Charged side chains crowd this site, along with a few hydrophobic ones and a loop with exposed backbone. A binder has to make up for the water it displaces from these polar groups while fitting two helices and the adjoining loop. The target is a BON domain-containing protein from Rhizobium, possibly just one domain of it, and the binder is an antibody Fv. All structures and binding effects here are computed predictions, not measurements.

Target: MVHEPPITSGGLPEHTHIQKTKDALLETKVAGTLAATPDVHSLDIAVAAQSGVVHLSGSAPDQRQIDKAREVAQSVEGVERVVSRLAVGRMGQH

Starting design: VH: QVQLQQSDAELVKPGASVKISCKASGYIFTDHLMHWAKQKPEQGLEWIGYIFPELGSSKYNEKFKGKATLTADKSSSTAYMQLNSLTSEDSAVYFCKRNSGRHWGQGTTLTVSS VL: DIQMTQSPASLSVSVGETVTITCRASENINGDLAWYQQKQGKSPQLLVYAAIFLADGVPSRFSGSGSGTQYSLKINSLQSEDFGSYYCQHSGNFPYTFGGGTRLEIK

Numbering is sequential along each chain. Binder residues are marked heavy or light, and unmarked residues belong to the target. Initially the heavy chain covers the helix from D67 to S75 and reaches the backbone of E80, while the light chain meets T21 to K29 on another helix and the loop at E77 and G78. Each trial modifies the parent, the best design so far, beginning with the starting design.

Trial 1 combines heavy L33→K and heavy Y50→K, and the predicted takeaway is that binding deteriorates sharply. In the parent, the leucine rests against Q74 and S75, and the tyrosine both touches and hydrogen-bonds to E71. The variant cannot be placed reliably. Lysine might pair with E71, but burying flexible, charged side chains here probably costs too much.

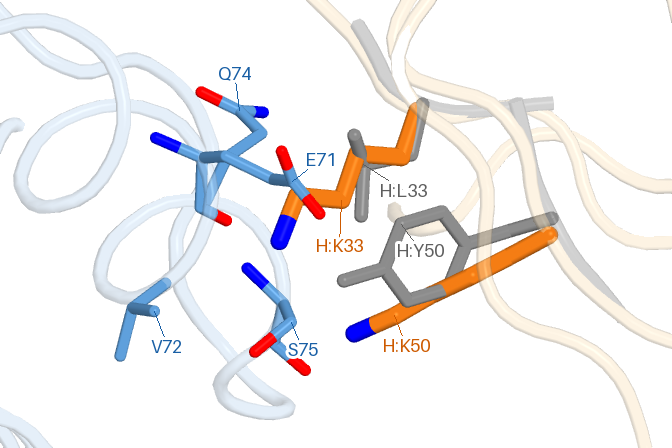
Heavy L33→K and Y50→K on the parent's pose near E71, Q74 and S75, with old side chains gray, new ones orange and target residues blue. Each close-up shows one of several predicted models, with close polar atoms joined by dashes; the text counts only contacts that most of the models share.

Trial 2 makes heavy L55→F and heavy N99→D, and affinity is estimated to be far below the parent's. The leucine lay against D67 and the asparagine bonded to the Q74 backbone, but now no dependable pose emerges. Aspartate cannot donate a hydrogen bond to a backbone carbonyl, a plausible cause, though the larger phenylalanine may contribute.

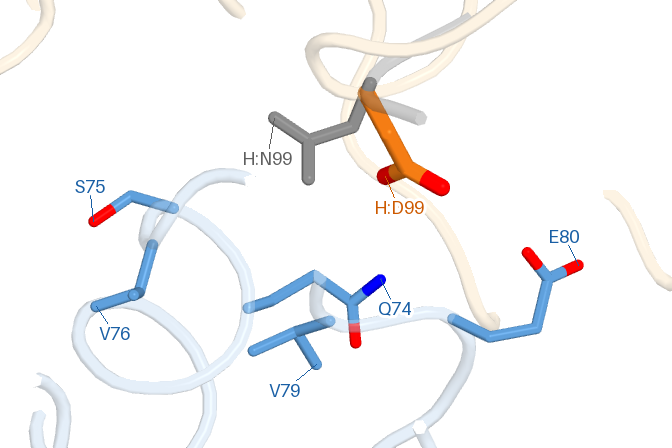
Heavy N99→D on the parent's pose, near Q74, V76 and V79.

In trial 3, with heavy L55→R and light F53→N, predicted binding suffers badly. The variant's position is uncertain, so any pairing of arginine with D67 is speculative. Light F53 covered T21, K22 and L25, a partly hydrophobic patch that a small amide is poorly suited to shield.

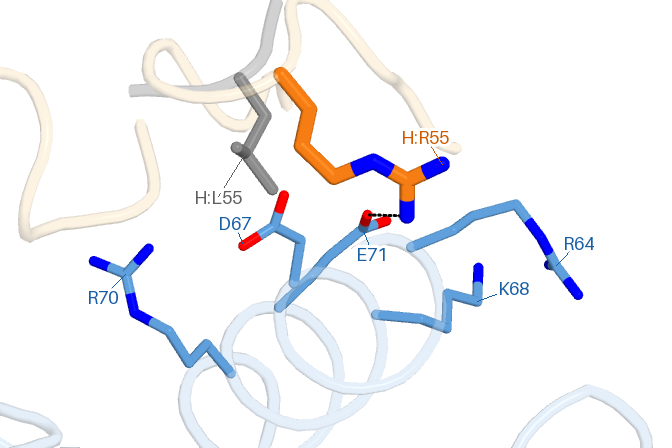
Heavy L55→R near D67, K68 and R70.

Trial 4's variant, heavy H32→F with heavy L55→W, is modelled as a much weaker binder and has no trustworthy pose. Phenylalanine cannot reproduce the histidine's hydrogen bond to the E80 backbone, and tryptophan may be too bulky beside D67.

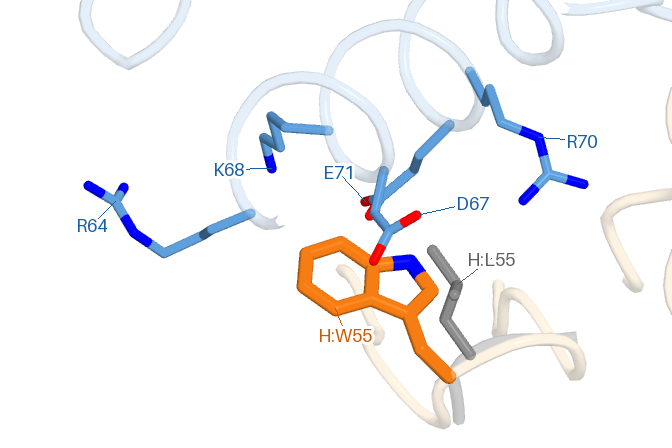
Heavy L55→W near R64, D67 and R70.

For trial 5, heavy L33→W and light D32→R, the prediction is a steep loss of binding. No clear arrangement is found. Tryptophan may crowd the leucine's space at Q74 and S75, while arginine puts a positive charge where aspartate formed a salt bridge with K29.

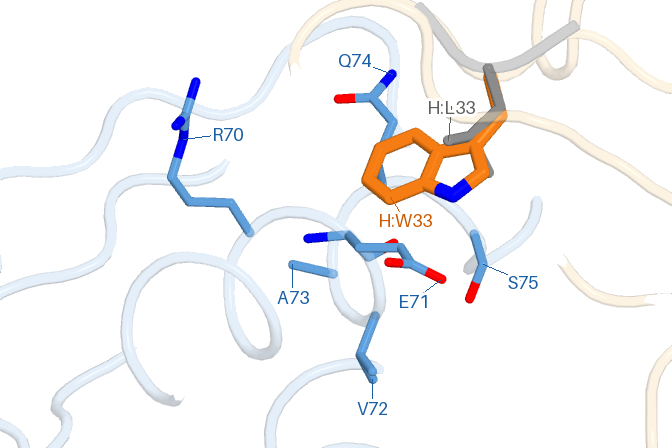
Heavy L33→W on the parent's pose, near E71, Q74 and S75.

Trial 6 pairs heavy F52→L with light D32→R, and estimated affinity again falls far short of the parent's, with the pose unresolved. Leucine lacks the flat ring that lay against R70 and E71. Repulsion from K29 is a suspect shared with trial 5, but neither trial isolates it.

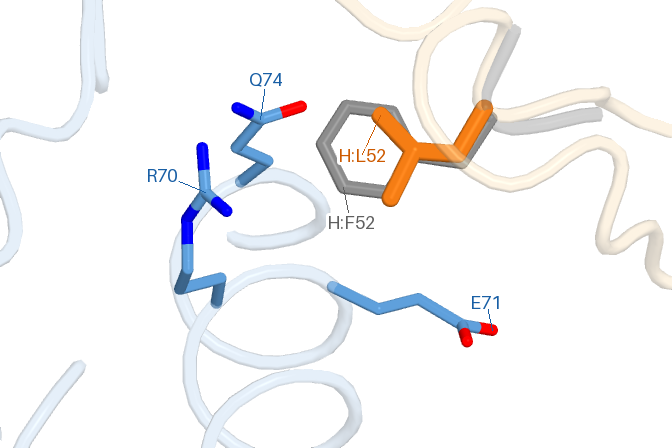
Heavy F52→L near R70, E71 and Q74.

With light D32→W and light G92→H in trial 7, predicted binding improves. Tryptophan gives up the salt bridge but lies against K29, V76 and E77. Light 92, previously without a steady contact, bonds to K29 through its own backbone. Light F53 also reaches I18 and light Y96 bonds to the S75 backbone, although heavy F52 loses R70. Broader coverage seems to outweigh an exposed ion pair, and this variant becomes the parent.

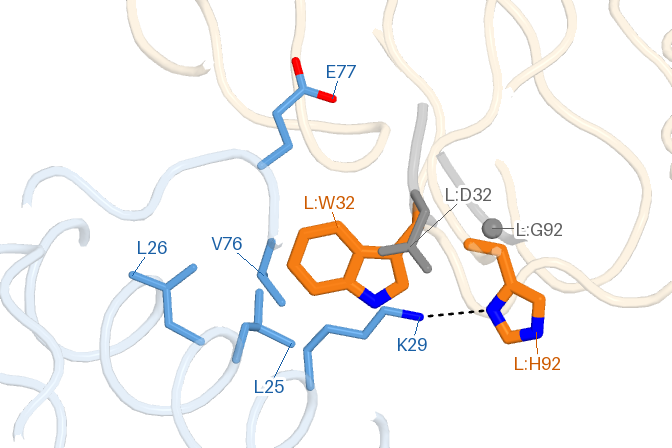
Light D32→W and G92→H near K29, V76 and E77.

The trial 8 variant, heavy L55→Y with light W32→E, is modelled as a far weaker binder. Tyrosine keeps the D67 contact and adds a hydrogen bond to R70. Glutamate touches K29 without forming a salt bridge and leaves V76 and E77 uncovered, which may cost more than the new bond supplies.

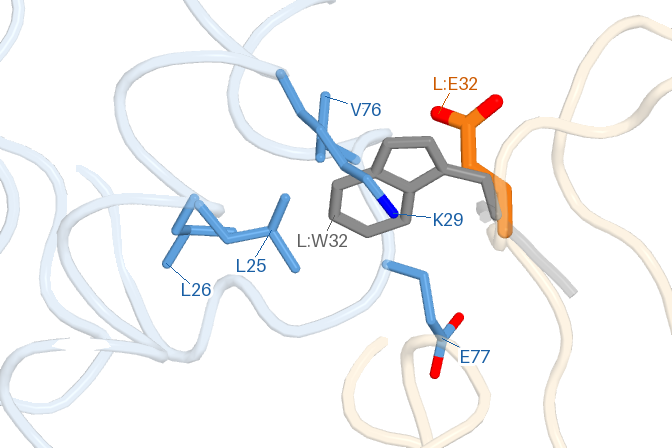
Light W32→E near K29, V76 and E77.

Trial 9 brings light F94→Y and light Y96→W, and binding is predicted to improve. The phenylalanine only grazed S75, whereas tyrosine sits against it and bonds to its backbone. It takes over that bond from light 96, whose tryptophan now meets E77. Heavy R98 gains a salt bridge with E80, and light W32 picks up L25 as light F53 loses it. The two rings appear to divide the work well, and both enter the parent.

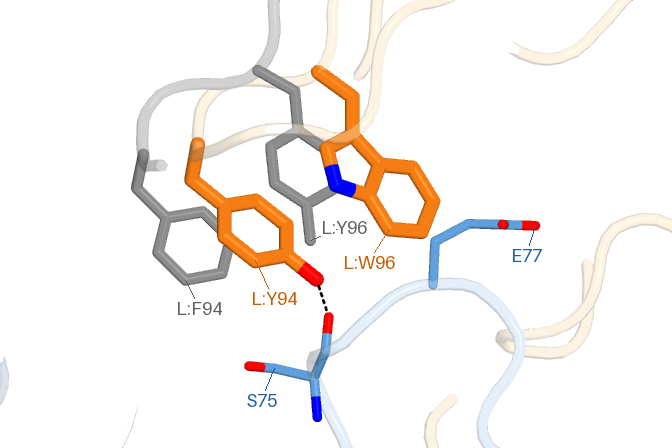
Light F94→Y and Y96→W beside S75 and E77.

Trial 10 makes heavy Y50→N and heavy S100→T, giving a much lower estimated affinity. Threonine touches E80 as serine did, but asparagine loses the tyrosine's hold on E71 and S75. The pose shifts, heavy K59 approaches the like-charged K68, and light Y94 loses its bond to S75. The missing ring is the likelier cause.

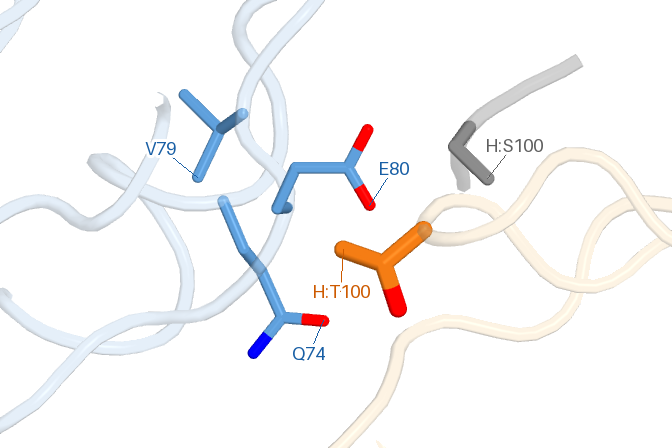
Heavy S100→T near Q74, V79 and E80, with the parent laid onto the new pose.

In trial 11, heavy E54→D and heavy N99→H, predicted binding strengthens. The shorter acid keeps the salt bridge with R70. Histidine retains the asparagine's bonds to the Q74 and V76 backbone, drops the one to V79 and adds contact with S75, while light W32 regains E77. A ring that can both bond and pack may suit this helix end, though the credit cannot be divided. Both replacements join the parent.

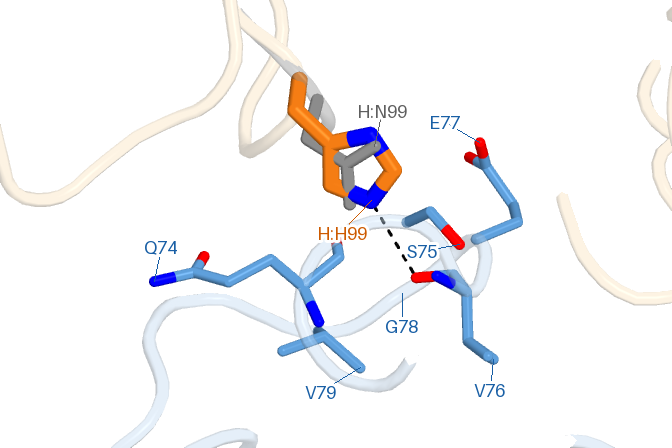
Heavy N99→H near Q74, S75, V76 and V79.

Trial 12's variant, heavy D31→S with light D56→N, is modelled as a weaker binder. Heavy 31 still bonds to Q74 through its own backbone, and light 56 has no steady contact in either form. Both replacements remove a negative charge, but the contacts do not explain the result.

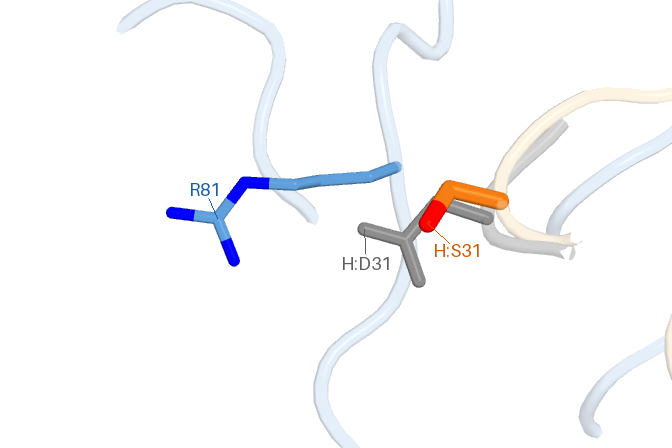
Heavy D31→S near R81.

Trial 13 combines heavy H99→N and light H92→P, and computed binding deteriorates greatly. Asparagine bonds only to Q74, losing V76 and S75. Proline, with neither a backbone NH nor a polar side chain, merely brushes K29, to which histidine bonded through both backbone and side chain. Heavy F52 also loses Q74, and both light W32 and W96 lose E77, suggesting a wider loosening.

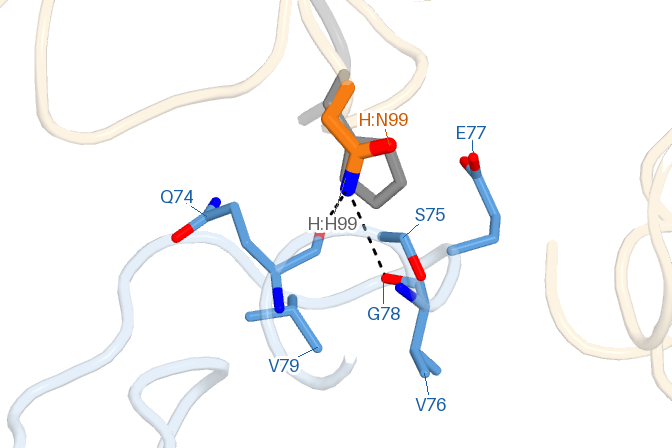
Heavy H99→N near Q74, S75 and V76.

With light W32→S and light H92→G in trial 14, estimated affinity is lower than the parent's. Serine scarcely reaches K29, where tryptophan spanned L25, K29 and E77, and glycine makes no lasting contact. The pose moves and light W96 leaves E77. These small residues probably leave K29 too exposed.

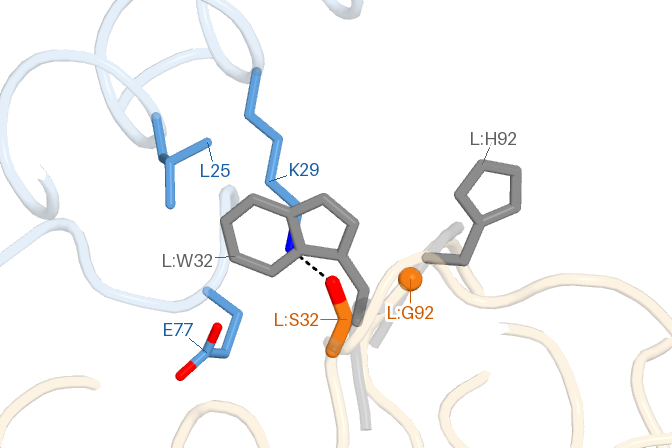
Light W32→S and H92→G near L25, K29 and E77.

Under heavy Y50→Q and heavy F52→T in trial 15, predicted binding suffers severely. Glutamine loses E71 and only skims S75. Threonine bonds to E71 but gives up the ring's contacts with R70 and Q74. The binder shifts, gaining scattered contacts while losing hydrogen bonds from light H92 to K29 and light Y94 to S75. The aromatics may help position both chains.

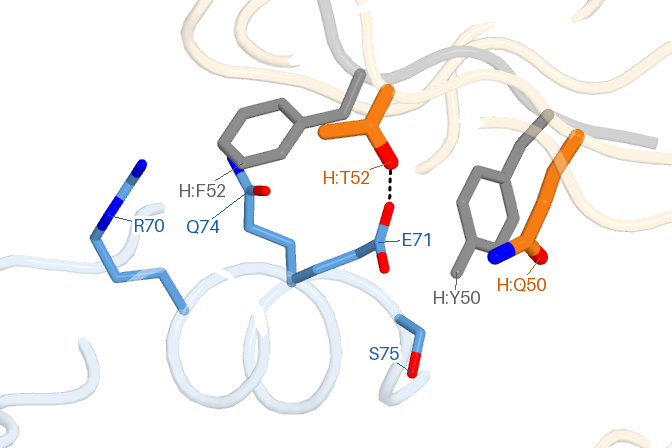
Heavy Y50→Q and F52→T near R70, E71, Q74 and S75.

The trial 16 variant, heavy L33→S with light Y94→L, is modelled as a much weaker binder, with no reliable placement. Both original residues touched S75. Serine probably leaves a gap there and at Q74, and leucine lacks the tyrosine hydroxyl for bonding to the backbone.

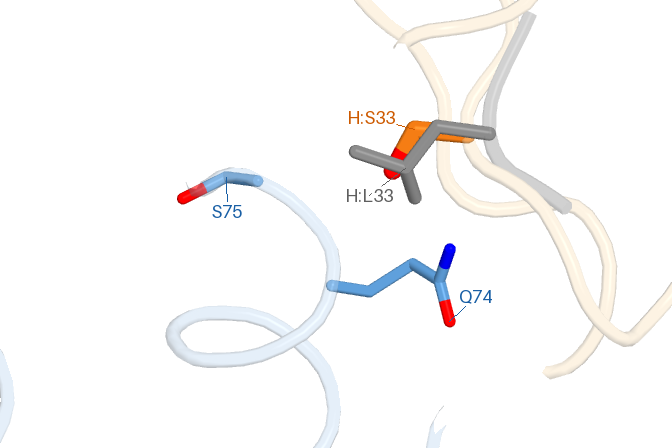
Heavy L33→S near Q74 and S75.

Trial 17 makes heavy L33→T and light W32→D, and binding is predicted to weaken. Threonine loses S75 and hardly reaches Q74. Aspartate restores the K29 salt bridge, but coverage of L25 and E77 disappears, as do light H92's bonds to K29 and light W96's contact with E77. The ion pair and a new heavy S57 contact with E71 apparently do not compensate.

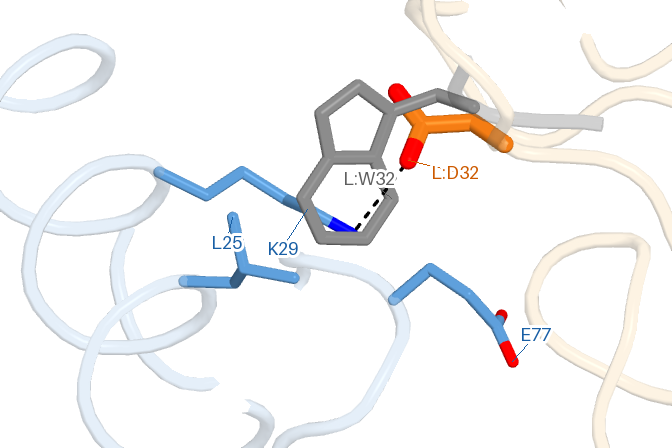
Light W32→D near L25, K29 and E77.

The best design overall comes from trial 11. It carries heavy E54→D and N99→H with light D32→W, G92→H, F94→Y and Y96→W. Its interface is modelled with confidence, and its predicted binding is far better than the starting design's.

Final design: VH: QVQLQQSDAELVKPGASVKISCKASGYIFTDHLMHWAKQKPEQGLEWIGYIFPDLGSSKYNEKFKGKATLTADKSSSTAYMQLNSLTSEDSAVYFCKRHSGRHWGQGTTLTVSS VL: DIQMTQSPASLSVSVGETVTITCRASENINGWLAWYQQKQGKSPQLLVYAAIFLADGVPSRFSGSGSGTQYSLKINSLQSEDFGSYYCQHSHNYPWTFGGGTRLEIK

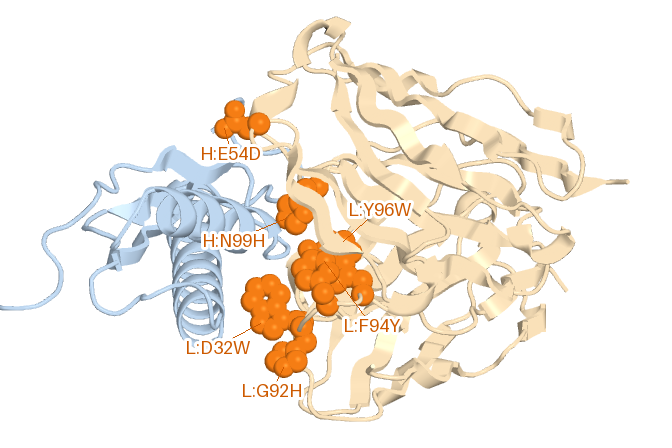
The final complex, with the target pale blue, the binder pale orange and side chains that differ from the start as orange spheres.

The predictions favor covering this charged site with rings and satisfying its backbone, although paired replacements leave individual preferences as inferences. Along R70 to S75, they favor aromatics at heavy 50 and 52, leucine at heavy 33 and an acid at heavy 54 facing R70. Leucine at heavy 55 is never bettered. The backbone from Q74 to E80 suits hydrogen-bonding rings: histidine at heavy 32 and 99, and tyrosine at light 94. Around L25, K29 and E77, the favored set is tryptophan at light 32 and 96, phenylalanine at light 53 and histidine at light 92.

The predictions argue against shrinking these rings, placing a charged residue at light 32, making heavy 33 larger or more polar, and removing hydrogen-bond donors that face the target's backbone. A complementary charge appears to be a poor substitute for a side chain that fills the space.